# Design review: an antibody Fv against an ANP32 family protein

The target is an acidic leucine-rich nuclear phosphoprotein 32 (ANP32) family member.

Target sequence: MENKPMLRLSALISCLKVTELVLDNCKSSNGEIEGLNDSFKELEFLSMANVQLTSLAKLPTLSKLRKLELSDNIISGGLEVLAERCPNLTYLNLSGNKIKDLGTVEALQNLKNLKSLDLFNCEITNLEDYRDSIFDLLQQITYLDGFDQEDNEAPDSEDDDDEGKFLK

Starting Fv, numbered sequentially along each chain: VH: QVQLVQSGAEVKKPGASVKVSCKASGYTFTDHYLHWVRQAPGQGLEWMGRILPLVGYTKYAPRLQDRVTMTRDTSTSTVYMELSSLRSEDTAVYYCARGSMTGSGGLAYWGQGTTVTVSS VL: DVVMTQSPLSLPVTLGQPASISCKSSQSSPRRFRPKPLNWFQQRPGQSPRRLIYEASNRASGVPDRFSGSGSGTDFTLKISRVEAEDVGVYYCMQKFGKLYTFGQGTRLEIK

Here is the predicted structure of the unmutated complex.
Amino acid sequence: MENKPMLRLSALISCLKVTELVLDNCKSSNGEIEGLNDSFKELEFLSMANVQLTSLAKLPTLSKLRKLELSDNIISGGLEVLAERCPNLTYLNLSGNKIKDLGTVEALQNLKNLKSLDLFNCEITNLEDYRDSIFDLLQQITYLDGFDQEDNEAPDSEDDDDEGKFLK
Amino acid sequence: QVQLVQSGAEVKKPGASVKVSCKASGYTFTDHYLHWVRQAPGQGLEWMGRILPLVGYTKYAPRLQDRVTMTRDTSTSTVYMELSSLRSEDTAVYYCARGSMTGSGGLAYWGQGTTVTVSS
Amino acid sequence: DVVMTQSPLSLPVTLGQPASISCKSSQSSPRRFRPKPLNWFQQRPGQSPRRLIYEASNRASGVPDRFSGSGSGTDFTLKISRVEAEDVGVYYCMQKFGKLYTFGQGTRLEIK
């Protein structure tokens, strides 16, 4: 709806030093990313949950980004951009989006460092053998929806291990 | 609505190979595993393996993994099962099967079966 | 290796009487939070198998309510409350464990 104050970062020095940015529950303009650009060179964590995002097309290059939270948006495709713009991503949360088939998720194969993926509350989770299919398709991941192939829970950041953020 | 239609009966000699096809319709072919199950005369059902058609990734029963190959052709929505180095004990009806859109791990839809006879 | 053991292997039943078939797995599932991956199939003579029960207790579409499934862990049961002539055939349990699928040996149901 209106411009988000947090997305309008005018201080160049601040953008160059920012490693974590949370824009949750703001509204995107036309379902697209605005005000986020390549100057966030040190960004390691980005959260844009519940911002009515429909498209990742304007995602800037974020080469240090490790963790991306995109839950509760309206994303139905265009995931190939993630490997192009955020190649070092290790954690991706697409829970509560409009992802419905394996063909859409195939693009994530190019995220070679991806270890954890969340798709909970997406239509794709209704496929029979959904978990097997995703692990077969994305052999680089260890965790899907918080659990590995043997149903062991992913490390929680509350379990005394700060590095757990990068595993989840 | 889901249909699995298999190729016709085969007669083979020991040492040969057989390739059975399963043409799928009525659903998104690439979103679901297709399985192969065989049944020797008077015997029970034996799971042979499965294939994920989107990427062609397979998992085979350990007892058969050295002799079975499963492939697919996404343009014709068809899965193939090839069994090599045939023996008389490979005489069986071979079924393809798919799980339902709901539930877990079930084989809800079955092909009509393909009889393979291995005899000298 | 997971083994699924059915008992009895042969089950003669009088029409109208109940029938019960046991299926036991050699390993339990460690997945308490997932649907039980146990299925029951019926195979009439000369026909392809037909799924009766999925996820241990859910009847497949078109299956009469005289069929029911129960069980958990390693022990599962298929019951037919009143056997009818059309129920003649071989019944199989099947469980998914990991990426492998294993059938029981089958139970042949016959009318006395």

All structures and binding effects here are computed predictions that would need confirming by experiment.

## 1. Heavy-chain D31L

The bottom line on D31L is much poorer predicted binding. In the starting design, this CDR-H1 aspartate rests against target D101 and L127 and hydrogen-bonds to the backbone of target L102. A leucine side chain cannot make that bond, a plausible cause, though the mutant cannot be placed reliably on the target. The starting design remains the running best.

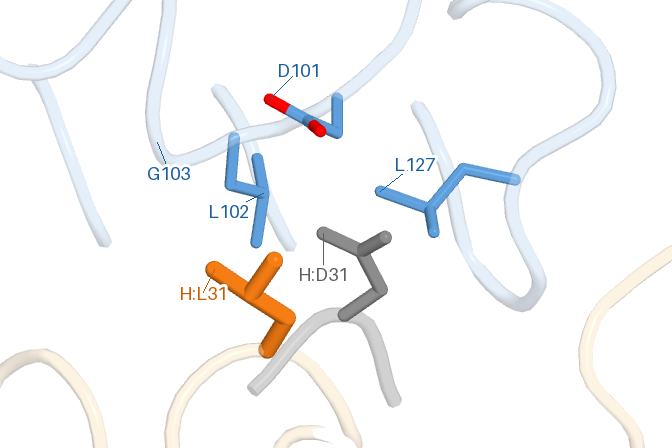
Heavy-chain D31L, with the old side chain in gray, the new one in orange, and target D101, L102, G103 and L127 in blue. These views use one predicted model apiece and draw its polar contacts as dashes; a bond that most other predictions lack is treated as absent in the text.

## 2. Heavy-chain V55K

For predicted binding, V55K is strongly detrimental. The CDR-H2 valine only grazes target E106, Q109 and L137. Lysine forms a salt bridge with target E106, and heavy-chain Y57 gains packing against target L137. These apparently favorable contacts do not explain the loss, and the mutation is dropped.

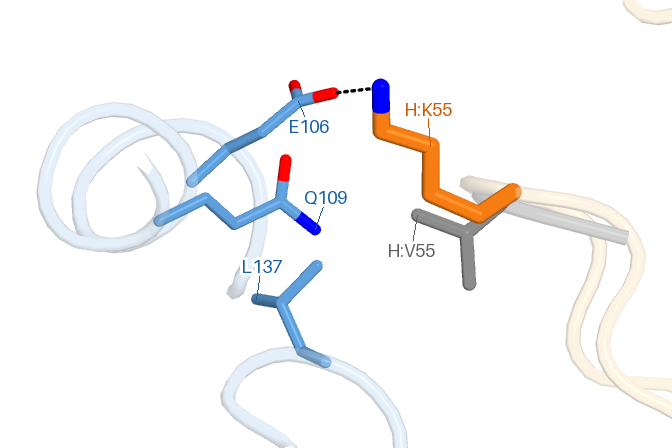
Heavy-chain V55K beside target E106, Q109 and L137.

## 3. Heavy-chain S100G

If S100G is introduced, binding is expected to improve. The CDR-H3 serine hydrogen-bonds through its backbone to target E128, whereas glycine only brushes that residue. Light-chain R31 also loses its packing against target D151. The contacts do not account for the gain, though a smaller residue may let the loop settle with less strain. This mutant becomes the running best.

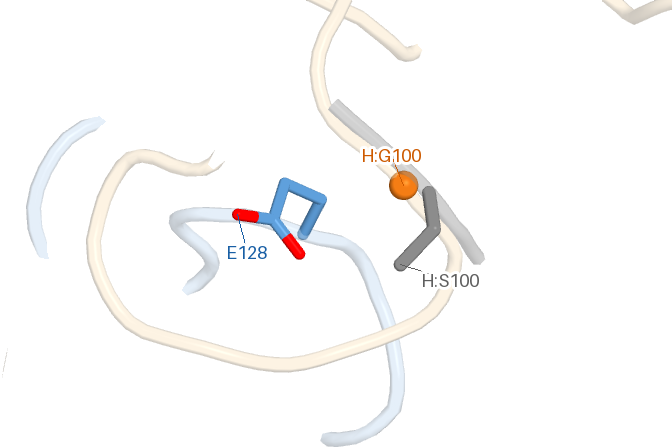
Heavy-chain S100G beside target E128.

## 4. Heavy-chain G100A

I'd call G100A about neutral for predicted binding. Alanine restores the backbone hydrogen bond to target E128 that glycine lacks. Since serine makes it too, this bond seems not to decide the ranking. The running best keeps glycine.

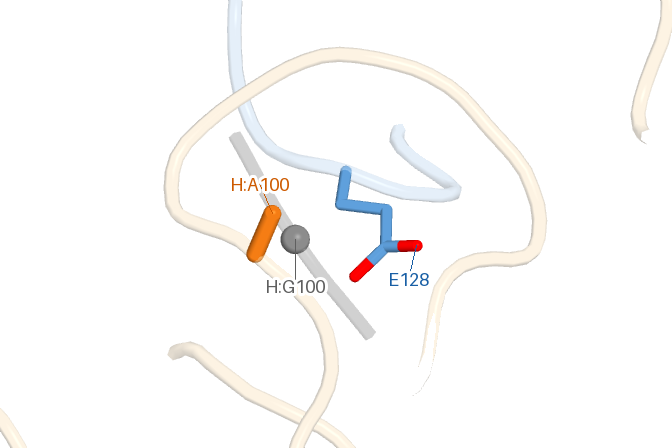
Heavy-chain G100A beside target E128.

## 5. Heavy-chain M101D

With M101D in the binder, predicted affinity rises. The CDR-H3 methionine has only glancing contact with target N126, L127 and E128, while aspartate makes a backbone-to-backbone hydrogen bond with E128. The heavy-chain G103 backbone now bonds to target D129, heavy-chain G105 shifts its bond from target E128 to D129, and light-chain K96 packs against that same aspartate.

Packing is lost between heavy-chain L52 and target L102, and between light-chain R32 and target F147. The new hydrogen bonds use the binder's backbone, so aspartate may help by shaping the loop. The running best now carries heavy-chain S100G+M101D.

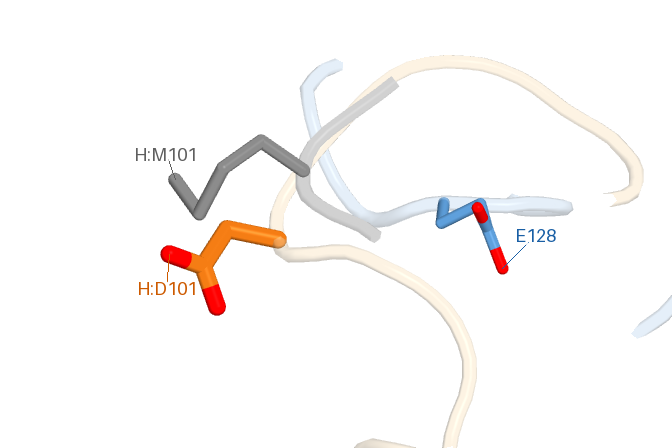
Heavy-chain M101D beside target E128.

## 6. Heavy-chain L52Y+S104H+G106E

L52Y+S104H+G106E goes down as a large predicted regression from the running best. Beforehand, heavy-chain L52 in CDR-H2 lies against target S133, while in CDR-H3, S104 hydrogen-bonds to target D129 and the G106 backbone to target E128. The mutant's modelled position is too uncertain to show new contacts. Crowding by larger side chains, or repulsion between the new glutamate and the acidic target, could contribute, but no single mutation can be blamed. None is kept.

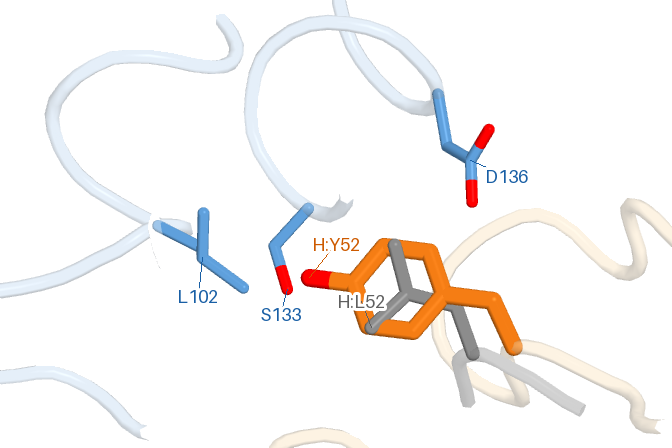
Heavy-chain L52Y beside target L102, S133 and D136.

## 7. Heavy-chain Y33K+D101G+S104F

The bottom line on Y33K+D101G+S104F is far weaker computed binding. Heavy-chain Y33 in CDR-H1 packs against target D129, D132 and S133, and hydrogen-bonds to D136 and the backbones of D132 and S133. Lysine keeps the S133 packing but trades the rest for salt bridges to D132 and D136. In CDR-H3, G101 loses the backbone bond to target E128, and F104 loses the bond to target D129.

Heavy-chain R50 and light-chain K99 also gain salt bridges. Added charge pairing apparently fails to replace the lost packing and hydrogen bonds, although the mutations' effects cannot be separated. The running best stands.

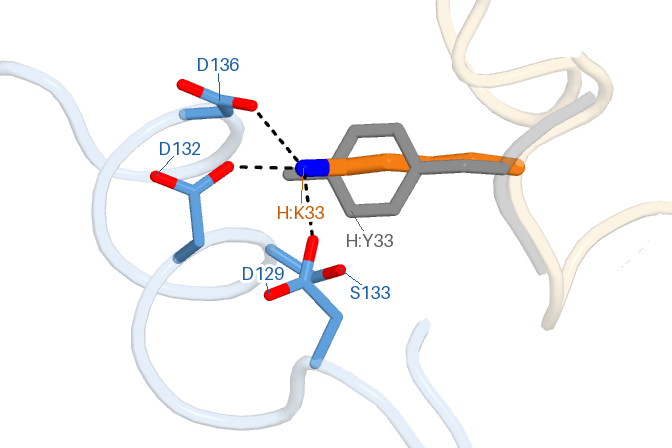
Heavy-chain Y33K beside target D129, D132, S133 and D136.

## 8. Heavy-chain G100A+G103R + light-chain R32G

For modelled binding, G100A+G103R+R32G is detrimental. Heavy-chain R103 exchanges glycine's backbone bond with target D129 for bonds to the backbones of target T125 and N126. Bonds to target E128 disappear from heavy-chain positions 100 and 101 and appear at 104 and 105. In CDR-L1, R32G removes a faint contact with target D151. The shifted bonds suggest a less favorable seating of CDR-H3, without isolating the cause. The combination is set aside.

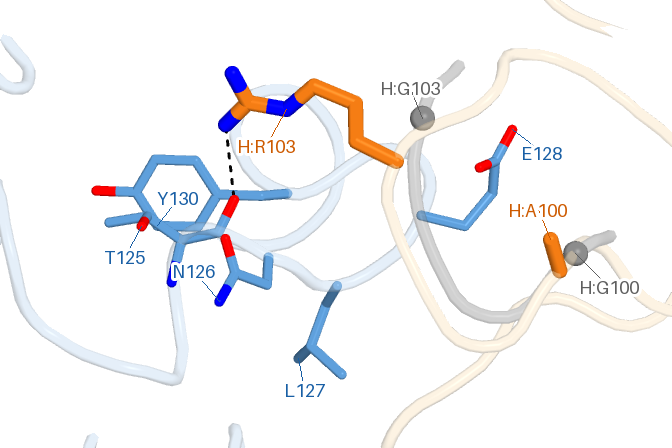
Heavy-chain G100A+G103R beside target T125, N126, L127, E128 and Y130.

## 9. Heavy-chain L54F

If L54F is introduced, binding is predicted to weaken sharply. At this CDR-H2 position, both side chains pack against target L102, G103, E106 and L137. Heavy-chain L52 regains contact with target L102, but heavy-chain D31 loses its packing against target D101 and its bond to the target L102 backbone. Heavy-chain T102 also loses its packing with target N126. The ring may be too bulky to fit without displacing its neighbors, and leucine stays.

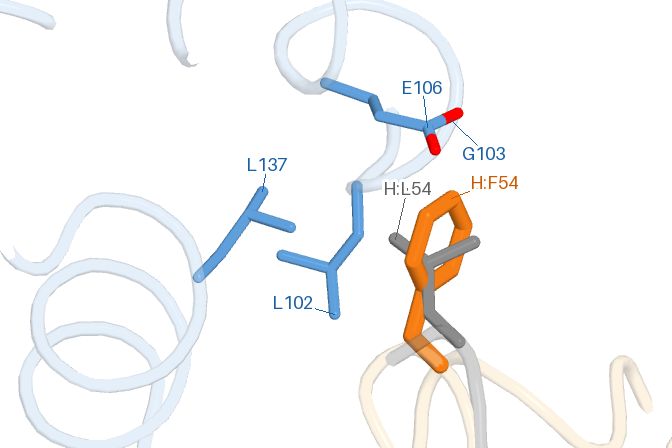
Heavy-chain L54F beside target L102, G103, E106 and L137.

## 10. Heavy-chain Y57F

I'd call Y57F roughly neutral for computed binding. The CDR-H2 tyrosine sits against target D136, and phenylalanine keeps that contact while also reaching target Q139. The hydroxyl therefore appears dispensable. The running best retains tyrosine.

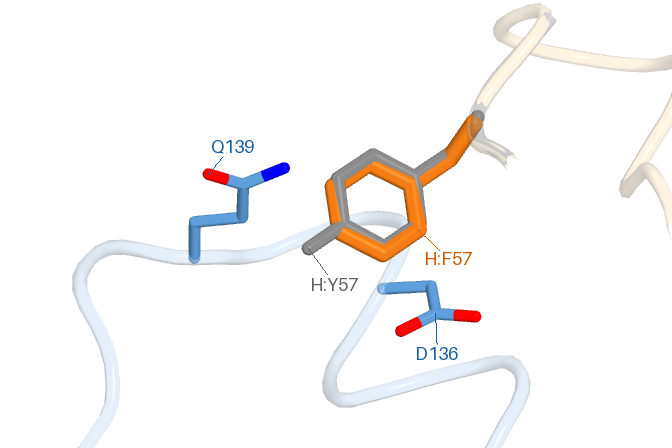
Heavy-chain Y57F beside target D136 and Q139.

## 11. Light-chain K99S

With K99S in the binder, predicted affinity holds about steady. The CDR-L3 lysine forms a salt bridge with target D136, whereas serine finds no lasting contact. Light-chain K96 also loses its bridge to target D129. These pairs seem to add little, perhaps because their attraction barely repays the cost of shedding water. The mutation is not carried forward.

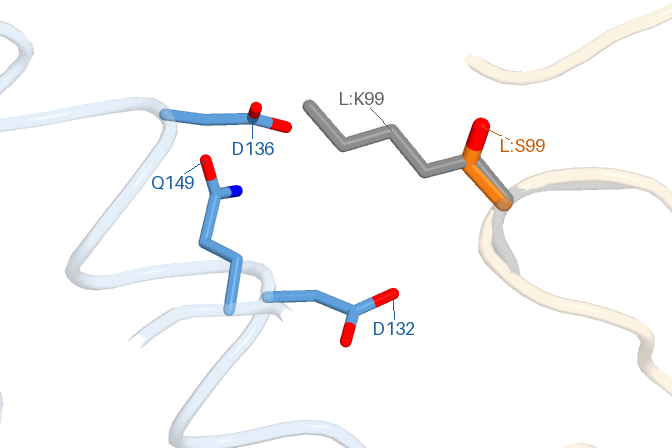
Light-chain K99S beside target D132, D136 and Q149.

## 12. Heavy-chain D101T

D101T registers as a predicted regression from the running best. Threonine loses the backbone bond to target E128 and only skims target N126. Further along CDR-H3, T102 loses its packing with target N126, and G103 and S104 lose their bonds to target D129. Gains elsewhere, including a salt bridge from heavy-chain R50 to target D129, apparently do not compensate. Aspartate stays, and the result fits the idea that it organizes the loop better than threonine or methionine.

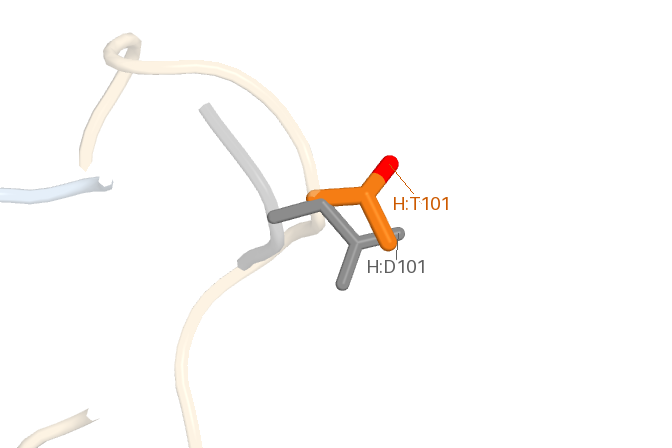
Heavy-chain D101T, with no target residue near enough to be drawn.

## 13. Heavy-chain G99R+S104N + light-chain R31Q

The bottom line on G99R+S104N+R31Q is a large drop in predicted binding. Heavy-chain G99 in CDR-H3 scarcely meets target E128. Arginine packs against target L127 and E128 and hydrogen-bonds to S133 and the E128 backbone. Heavy-chain N104 swaps serine's bond to target D129 for a backbone bond to E128, while light-chain position 31 stays in marginal contact with target D151.

Meanwhile, heavy-chain D31 loses its hold on target D101, L102 and L127. Arginine may be displacing it, but that mutation is not tested alone. The running best is unchanged.

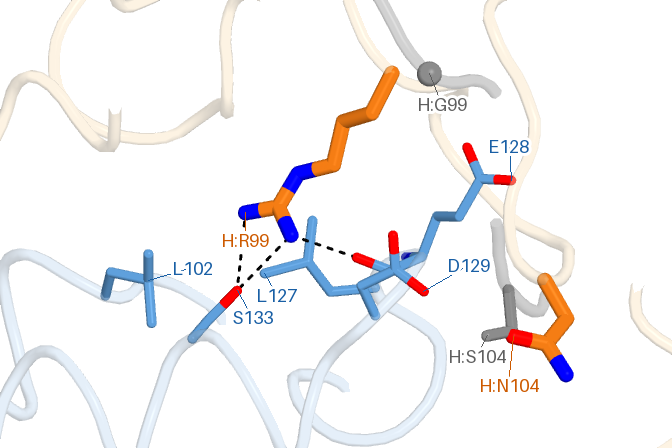
Heavy-chain G99R+S104N beside target L102, L127, E128, D129 and S133.

## 14. Heavy-chain L54I+V55N + light-chain R31S

For predicted binding, L54I+V55N+R31S is beneficial. Heavy-chain I54 keeps leucine's packing against target L102, E106 and L137, though not G103. Heavy-chain N55 replaces valine's loose contacts with packing against target L137 and a hydrogen bond to the target D136 backbone. In CDR-L1, S31 hydrogen-bonds to target D151, which arginine only grazes.

Heavy-chain R50 and L52 gain contacts with target D136, and light-chain R32 with target F147. Light-chain K96 loses its packing with target D129, and light-chain Y101 its hydrogen bond there. Short polar side chains may fit these sites better, but the credit belongs to the set, which joins the running best.

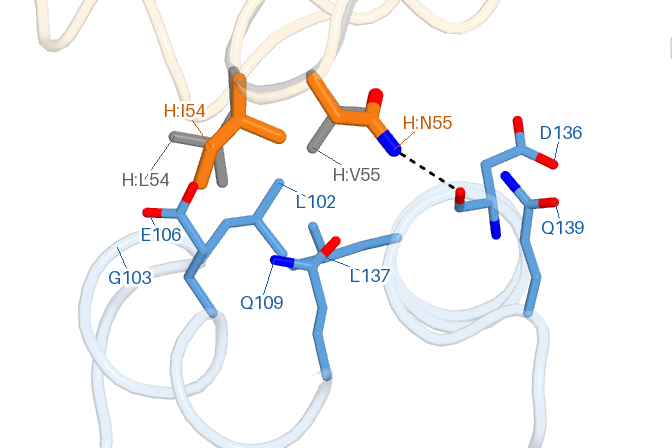
Heavy-chain L54I+V55N beside target L102, G103, E106, Q109, D136, L137 and Q139.

## The resulting design

The top-ranked variant carries heavy-chain L54I+V55N+S100G+M101D and light-chain R31S. It is predicted to bind far better than the starting design, and its interface is modelled with confidence.

Final sequence: VH: QVQLVQSGAEVKKPGASVKVSCKASGYTFTDHYLHWVRQAPGQGLEWMGRILPINGYTKYAPRLQDRVTMTRDTSTSTVYMELSSLRSEDTAVYYCARGGDTGSGGLAYWGQGTTVTVSS VL: DVVMTQSPLSLPVTLGQPASISCKSSQSSPSRFRPKPLNWFQQRPGQSPRRLIYEASNRASGVPDRFSGSGSGTDFTLKISRVEAEDVGVYYCMQKFGKLYTFGQGTRLEIK

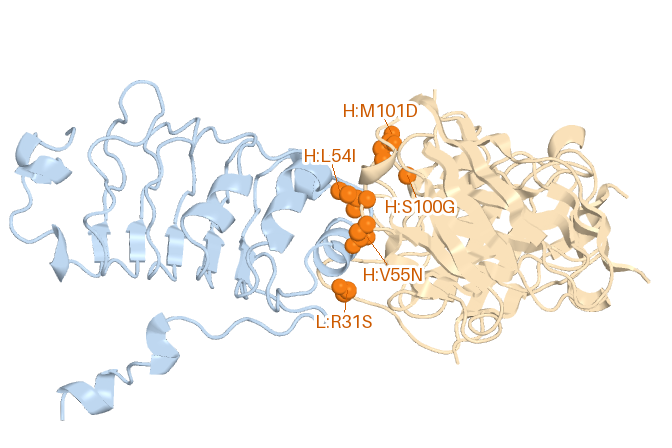
The whole final complex, with the target in pale blue, the binder in pale orange and the side chains that differ from the start as orange spheres.

## What this target wants from a binder

The predictions favor close fit and hydrogen bonding on this acidic surface. Heavy-chain D31 engages target L102 and L127, and every mutant that loses its bond to L102 ranks far lower. Heavy-chain Y33 supplies a ring and hydrogen bonds along target D129 to D136. Near target L102 and L137, the preference is for an aliphatic leucine or isoleucine at heavy-chain 54, with a neutral, polar asparagine at 55 in the best combination. Either tyrosine or phenylalanine serves at heavy-chain 57.

CDR-H3 meets target E128 and D129 mostly through its backbone. The favored loop has glycine or alanine at 100 and aspartate at 101. It also retains G99, G103, S104 and G106, although larger replacements there are tested only in combinations.

Heavy-chain R50 and light-chain K96 provide positive partners for target D132, but neither is tested by mutation. Light-chain K99 appears dispensable, and a small polar serine at light-chain 31 suits target D151 in the best design. The predictions argue against leucine at heavy-chain 31, phenylalanine at 54, lysine at 55 and added bulk in CDR-H3. They also caution against adding positive charge simply because the target is acidic: every mutant that introduces a lysine or arginine ranks lower, even when it forms new salt bridges.